The target is a DUF2508 domain-containing protein from Eubacteriaceae.

Target sequence: MKMTEYIQESNGIENRKKQWKEVLKTISKKTAEQLERERIRQEEKDFVQLINQAKEDWKNAQIYFEEVTDPDLIELAIYQMEAAKVFYMYLLKEAKRKGISA

Starting binder sequence: MKKEELIALLKSVMGILDAFLDEYAAAIQDPDTSPEDIDKLEDEFEDSSKPFDRIMAEAIEELRSSS

Here is the predicted structure of the unmutated complex.
């Protein structure tokens, strides 16, 4: 192998390593950006699930209050409705503040 | 006001609050709803919630006094 061929092969290898490292850096950045977008989507879905659960708890508290007959449990039913109402409205206001579509 | 009347009134106001909470939830999800309209709905909720809370307190007191 001539000295000039060795130098040209060494330069060619270094140029391919540079291009390969740039490709890997671009892929890594796009993967990180995609993972961050997916994390944000999951957090919003988890919050929407919490809102939906609070809505169900409010609906179920109403049903329980309408069905309760034991006088000792009517007071419990009323407090459960108040707690469910307050929490559901709180989460709805949080959704508004965060700009989350449910 | 008697216990049964307070409970019936509480059920009626509960229905009004339920309908309002559905309206508020839909409004905050709709990009066409203005912030001013959402603020109006919040004020209406507070105005509707006060009678509910008062009736709840009266019903609880009546339940305790008649047990």
């Amino acid at each position: 192998m001539k000295m000039t061929e060795y130098i040209q092969e060494s330069n060619g290898i270094e140029n391919r390593k540079k291009q390969w490292k740039e490709v890997l850096k671009t892929i890594s950045k796009k993967t990180a950006e995609q993972l961050e977008r997916e994390r944000i989507r999951q957090e919003e879905k988890d919050f929407v699930q919490l809102i939906n659960q609070a809505k169900e708890d409010w609906k179920n508290a109403q049903i329980y209050f309408e069905e309760v007959t034991d006088p000792d449990l009517i007071e419990l039913a009323i407090y459960q409705m108040e707690a469910a109402k307050v929490f559901y409205m709180y989460l709805l206001k949080e959704a508004k503040r965060k700009g989350i579509s449910a | 006001m008697k216990k049964e009347e307070l409970i019936a009134l509480l059920k009626s106001v509960m229905g009004i609050l339920d309908a309002f909470l559905d309206e508020y939830a839909a409004a905050i999800q709709d990009p066409d709803t203005s912030p001013e309209d959402i603020d109006k709905l919040e004020d209406e909720f507070e105005d509707s919630s006060k009678p509910f809370d008062r009736i709840m307190a009266e019903a609880i007191e009546e339940l305790r006094s008649s047990s």

Every structure and outcome here is a computed prediction of the interface, not a laboratory result.

Would I7V with D22L change how the starting binder, our first working design, holds the target? Yes, predicted binding is far weaker. Binder I7 rests against target F65 and I74, while D22 forms a salt bridge with target K59. Valine shortens the hydrophobic side chain and leucine removes the charge. Either could matter, but the mutant has no reliable pose to inspect, and the working design stays.

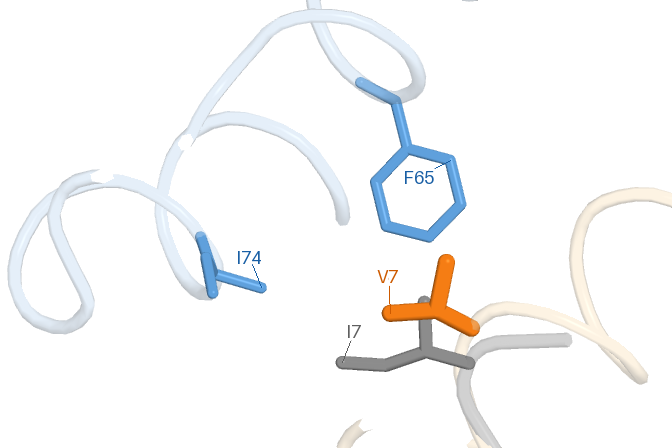
Binder I7V laid onto the earlier pose near target F65 and I74, with the old side chain gray, the new one orange and target residues blue. In every panel, a dashed line is a polar contact in that particular model; only those that persist from model to model count as bonds in the text.

Does a mutant with F52N and D53E retain, exceed or fall short of the working design's binding? It falls far short in the prediction. Binder F52 lies against target M81 and K85, and D53 pairs with K85 close to the like-charged E82. Asparagine gives up the ring's nonpolar surface, while glutamate extends the negative charge. No dependable pose emerges to separate these effects.

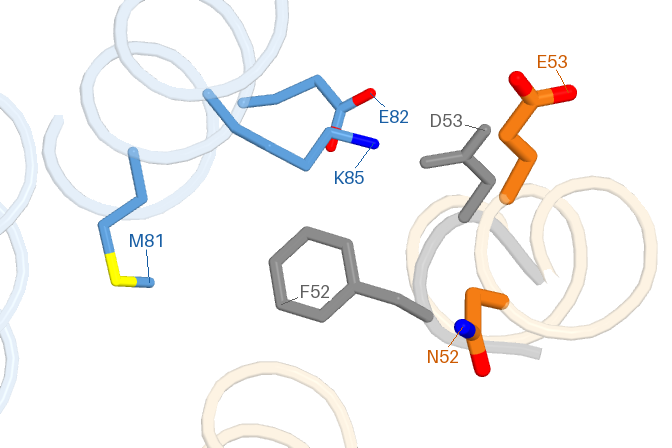
Binder F52N and D53E with target M81, E82 and K85.

Is binding stronger or weaker with A25R and Q29S? Stronger, as modelled. Binder A25 touches only target L92. Arginine keeps that contact, reaches A102, and hydrogen bonds to N52 and the A102 backbone. Serine at 29 replaces glutamine's packing against A102 with another backbone hydrogen bond. Together they plausibly secure the target's C-terminal tail, and both mutations enter the working design.

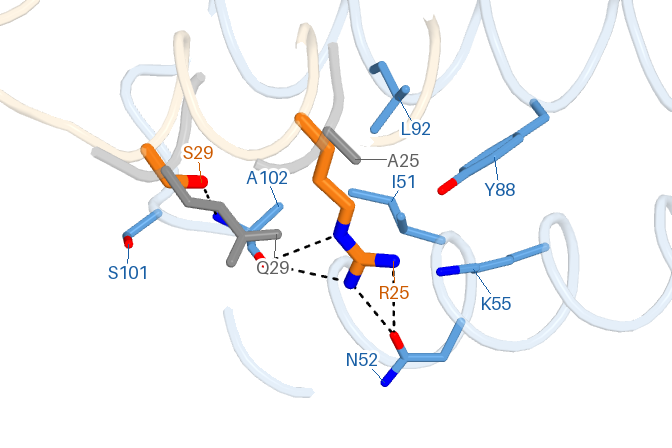
Binder A25R and Q29S with target residues including N52, L92 and A102.

Suppose you can only afford mutants that improve binding: does the combination of L10P, L21W, D22G and S29Y qualify? It doesn't; predicted binding drops sharply. Tryptophan at 21 reaches more of the target than leucine, adding W58, K85 and L92, and Y29 trades the A102 hydrogen bond for others nearby. But P10 leaves target F65, and G22 loses a salt bridge, which in this working design is with K55. Proline and glycine also tend to destabilize helices, so damage to the binder's first helix may outweigh the new contacts.

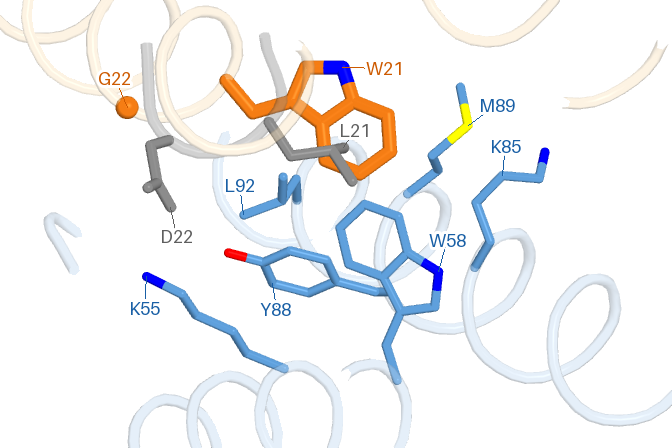
Binder L21W and D22G with target residues including K55, W58, Y88 and M89.

What happens when the binder carries S49Y and F52K? Binding probably deteriorates a great deal, and the mutant finds no convincing pose. Binder S49 only grazes target K85, while F52 packs against it. Tyrosine may crowd that spot, and lysine brings a positive charge beside another. This is the second heavy loss involving F52, although neither isolates it.

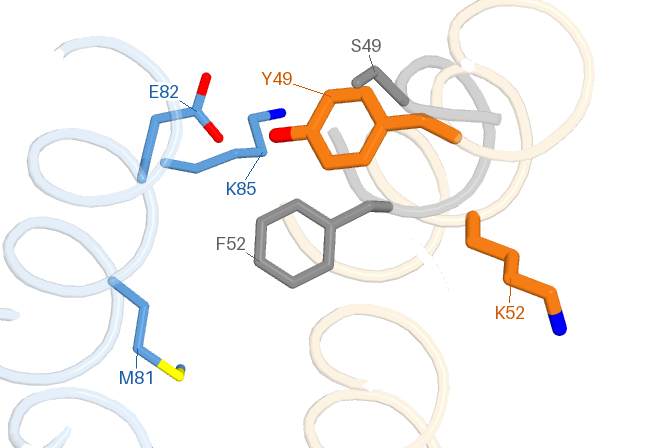
Binder S49Y and F52K laid onto the earlier pose near target M81, E82 and K85.

Imagine a binder that differs from the working design only by L21F: how would its affinity compare? It is predicted to be higher. Leucine contacts target Y88 and M89; phenylalanine keeps both and adds W58 and K85, while neighboring binder F20 gains M89. The broad ring seems to fill this largely hydrophobic patch better, suggesting that an aromatic at 21 was not in itself the trouble with the earlier tryptophan mutant. L21F is carried forward.

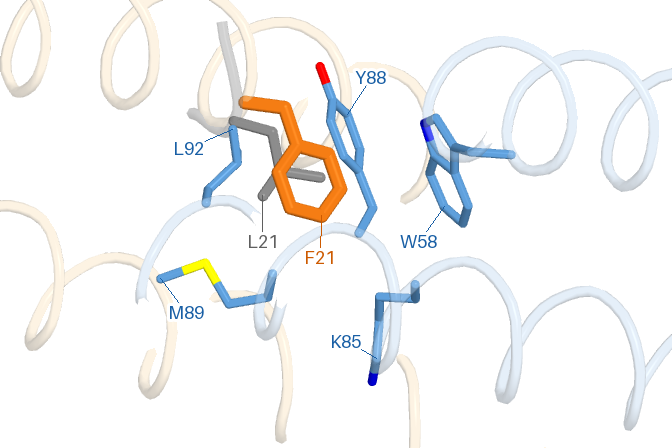
Binder L21F with target W58, K85, Y88, M89 and L92.

Would D22A with R25H make any difference to binding? Yes, the modelled binding is weaker. Alanine cannot keep binder D22's salt bridge to target K55. Histidine preserves arginine's contacts with L92 and A102 but hydrogen bonds to Y88 instead of N52, and binder S29 loses its bond to the tail. Relieving the like-charge encounter between R25 and K55 apparently does not compensate.

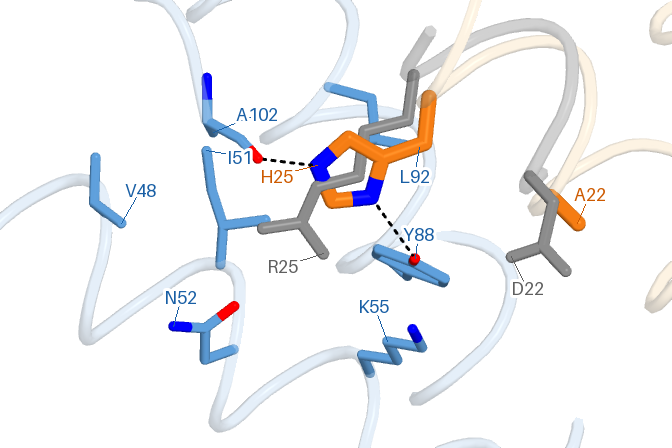
Binder D22A and R25H with target residues including N52, K55, Y88 and A102.

With F21L and R25E, does the binder match, beat or trail the working design? It trails in predicted binding. Glutamate at 25 gains a salt bridge to target K55 and a hydrogen bond to Y88, but lets go of N52 and A102, while binder D22 loses its own bridge to K55. The salt bridge has therefore only moved. Leucine at 21 also gives up target K85, undoing an earlier improvement, so the charge reversal cannot be judged alone.

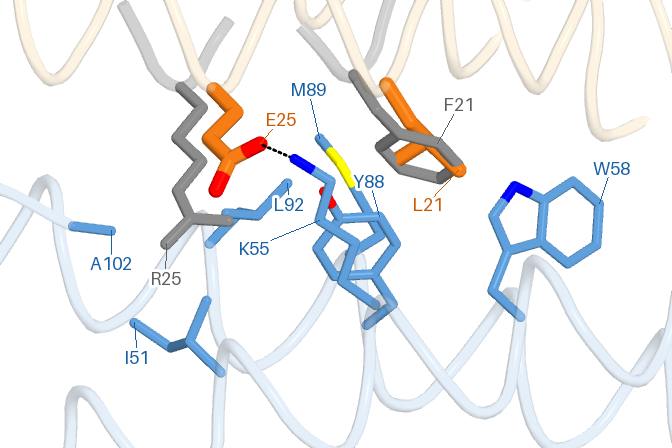
Binder F21L and R25E with target residues including K55, W58, Y88 and A102.

Which word fits binding with E42A and A59E, stronger or weaker? Weaker, by prediction. Alanine removes binder E42's salt bridge to target K96, though binder D39 picks up that lysine and E46 pairs with K93. Glutamate at 59 presses on target I78, which alanine only brushes. Placing a charge against a hydrophobic residue may be costly, but the contacts do not clearly explain the loss.

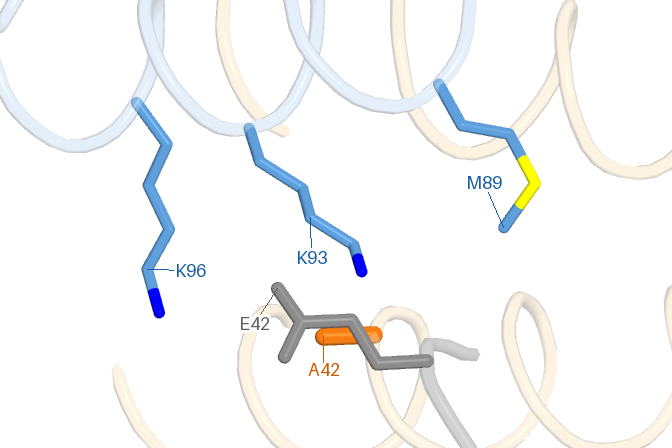
Binder E42A with target M89, K93 and K96.

If only improved binding earns a place, do D53Y and R64I earn one together? They don't; computed binding goes down. Tyrosine removes binder D53's repulsion with target E82 but also its salt bridge to K85, and makes little contact in return. Isoleucine loses both R64's salt bridge to target E75 and its hydrogen bond to Y79. These positions on the second helix seem better served by polar partners.

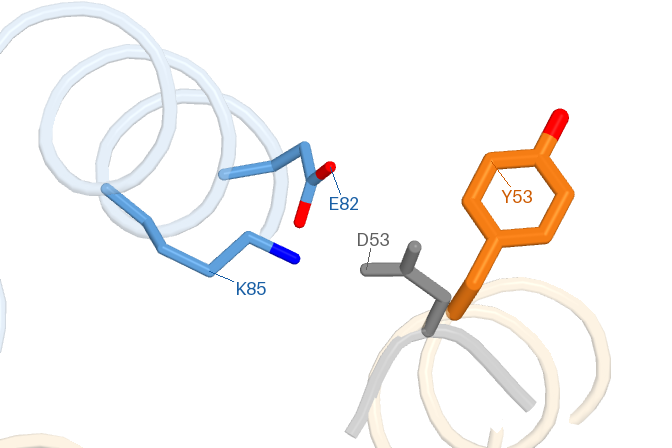
Binder D53Y with target E82 and K85.

What becomes of binding with F20L, Y24L, R25H and F52W? It is expected to deteriorate greatly. Both new leucines lose the contact their aromatic predecessors make with target M89, and binder F21 slips off M89 and K85. H25 hydrogen bonds to target N52 and Y88 but leaves A102, while W52 trades target W58 for M81 and a hydrogen bond to E82. Uncovering M89 is a plausible cause, though four simultaneous mutations leave that uncertain.

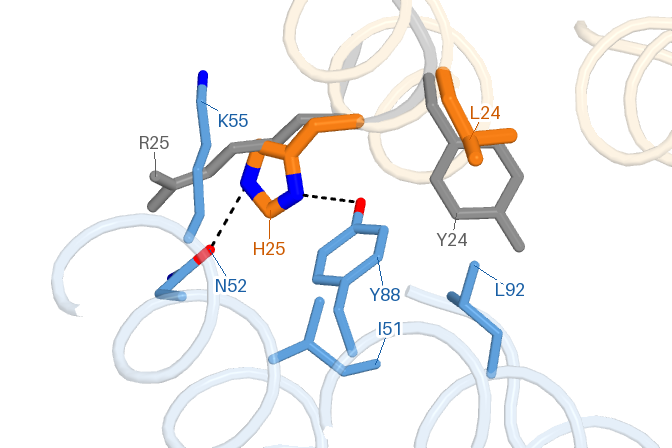
Binder Y24L and R25H, with the old binder laid onto the new pose, near target I51, N52, K55, Y88 and L92.

Picture the working design with L17F and E42Q: where would its affinity stand? Much lower, in the prediction, with no trustworthy pose. Binder L17 packs against target W58 and K85, which F21 also touches, so another ring may not fit. Glutamine resembles E42 in shape but lacks the charge for its salt bridge to target K96. Neither explanation can be singled out.

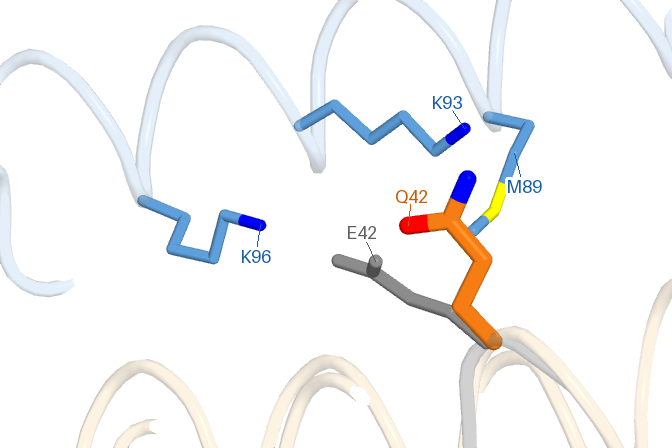
Binder E42Q laid onto the earlier pose near target M89, K93 and K96.

Would the binder hold the target any differently with M14R and F45Y? No, predicted binding is essentially unchanged. Binder M14 packs against target Q62 and M81. Arginine leaves M81 but lies along W58 and K59 and hydrogen bonds to Q62, perhaps an even trade. Tyrosine at 45 touches target M89 just as phenylalanine does. Neither mutation is adopted from this mutant.

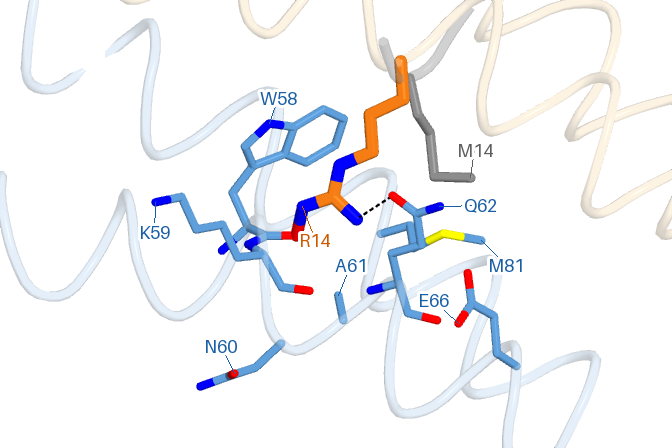
Binder M14R with target residues including W58, K59, Q62 and M81.

Does a mutant with D18N, K40R, F45Y and D53T keep, surpass or fall below the working design's binding? It surpasses it, as computed. Asparagine at 18 gives up a salt bridge to target K59 but keeps the hydrogen bond to W58 and adds one to Q62. Threonine at 53 hydrogen bonds to both target E82 and K85, where aspartate attracts one and repels the other. Y45 stays on M89, and position 40 makes no lasting contact with either side chain. The neutral polar residues are the likeliest contributors, though neither is tested alone. All four mutations join the working design.

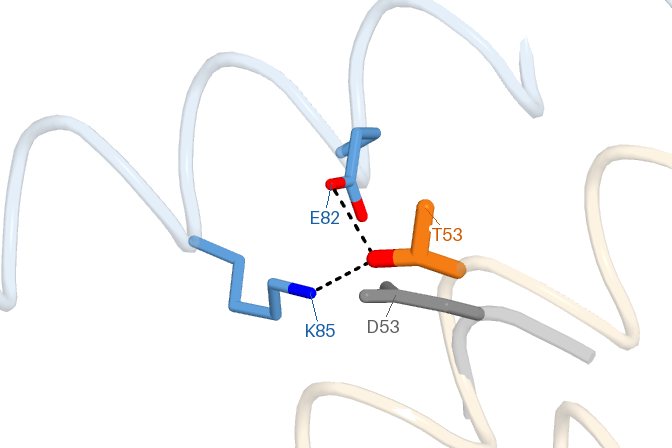
Binder D53T with target E82 and K85.

Do R25F and I60K make binding stronger or weaker? Far weaker, the prediction says. Phenylalanine packs against target I51, L92 and A102 but cannot supply arginine's hydrogen bonds to N52, Y88 and the A102 backbone. Binder S29 loses its bond too. Lysine at 60 keeps only target Y79, whereas isoleucine also covers E75 and I78. The mutant thus gives up polar anchoring at one end of the interface and packing at the other.

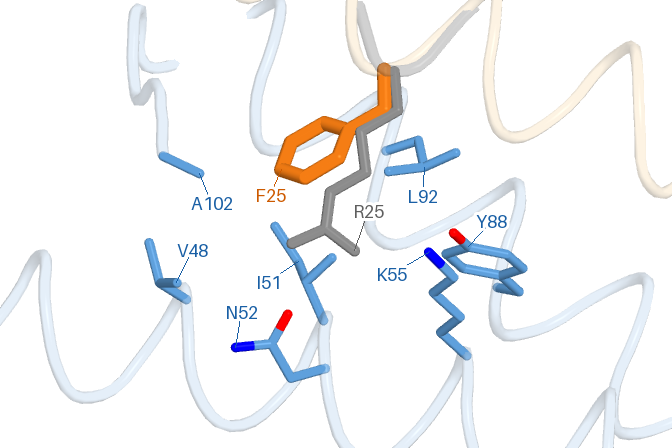
Binder R25F with target residues including I51, N52, Y88, L92 and A102.

On a budget reserved for better binders, does S29Y alone qualify? It doesn't; predicted binding falls steeply. Binder S29's hydrogen bond to the target A102 backbone disappears, and tyrosine lies against L92 instead. The pose shifts, separating binder I7, M14 and L17 from target F65, Q62 and W58, respectively. A bulky ring seems hard to accommodate here, which may also have hurt the earlier mutant containing S29Y.

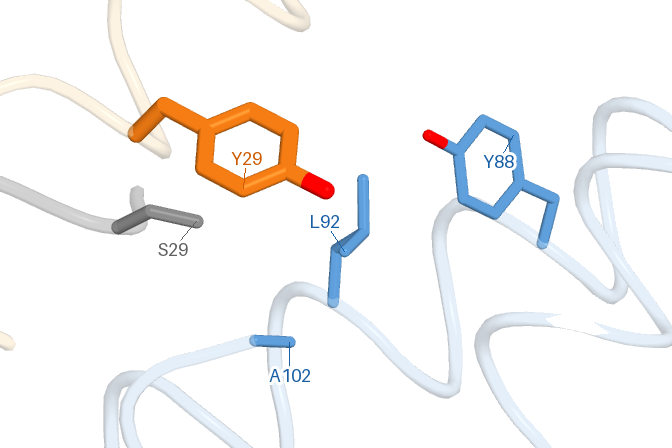
Binder S29Y, with the old binder laid onto the new pose, near target Y88, L92 and A102.

The best design overall carries D18N, L21F, A25R, Q29S, K40R, F45Y and D53T. It is predicted to bind far better than the starting binder, with a confidently modelled interface.

Final binder sequence: MKKEELIALLKSVMGILNAFFDEYRAAISDPDTSPEDIDRLEDEYEDSSKPFTRIMAEAIEELRSSS

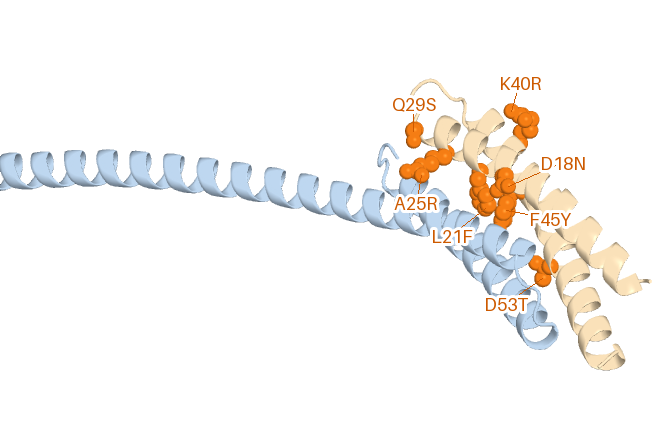
The whole final complex, with the target pale blue, the binder pale orange and side chains that differ from the start as orange spheres.

The predictions favor a hydrophobic center against target W58, Y88, M89, L92 and the aliphatic stem of K85. Phenylalanine at binder position 21 has the clearest support, backed by L17 and aromatics at 20, 24, 45 and 52. Binder I7, L10, M14, M56 and I60 extend the packing across target F65, I78 and M81.

Around that center, the predictions favor well-matched polar groups: arginine at binder 25 and a small serine at 29 for the target's tail, asparagine at 18 for W58 and Q62, and threonine at 53 for the oppositely charged E82 and K85. Binder D22, E42 and R64 supply salt bridges to target K55, K96 and E75.

They most directly disfavor tyrosine at binder 29. Less certainly, since these changes come in combinations, they argue against proline or glycine in the first helix, polar replacements for F52 or I60, extra bulk at 17 or 49, smaller side chains over target M89, and removing the charges that form those three salt bridges.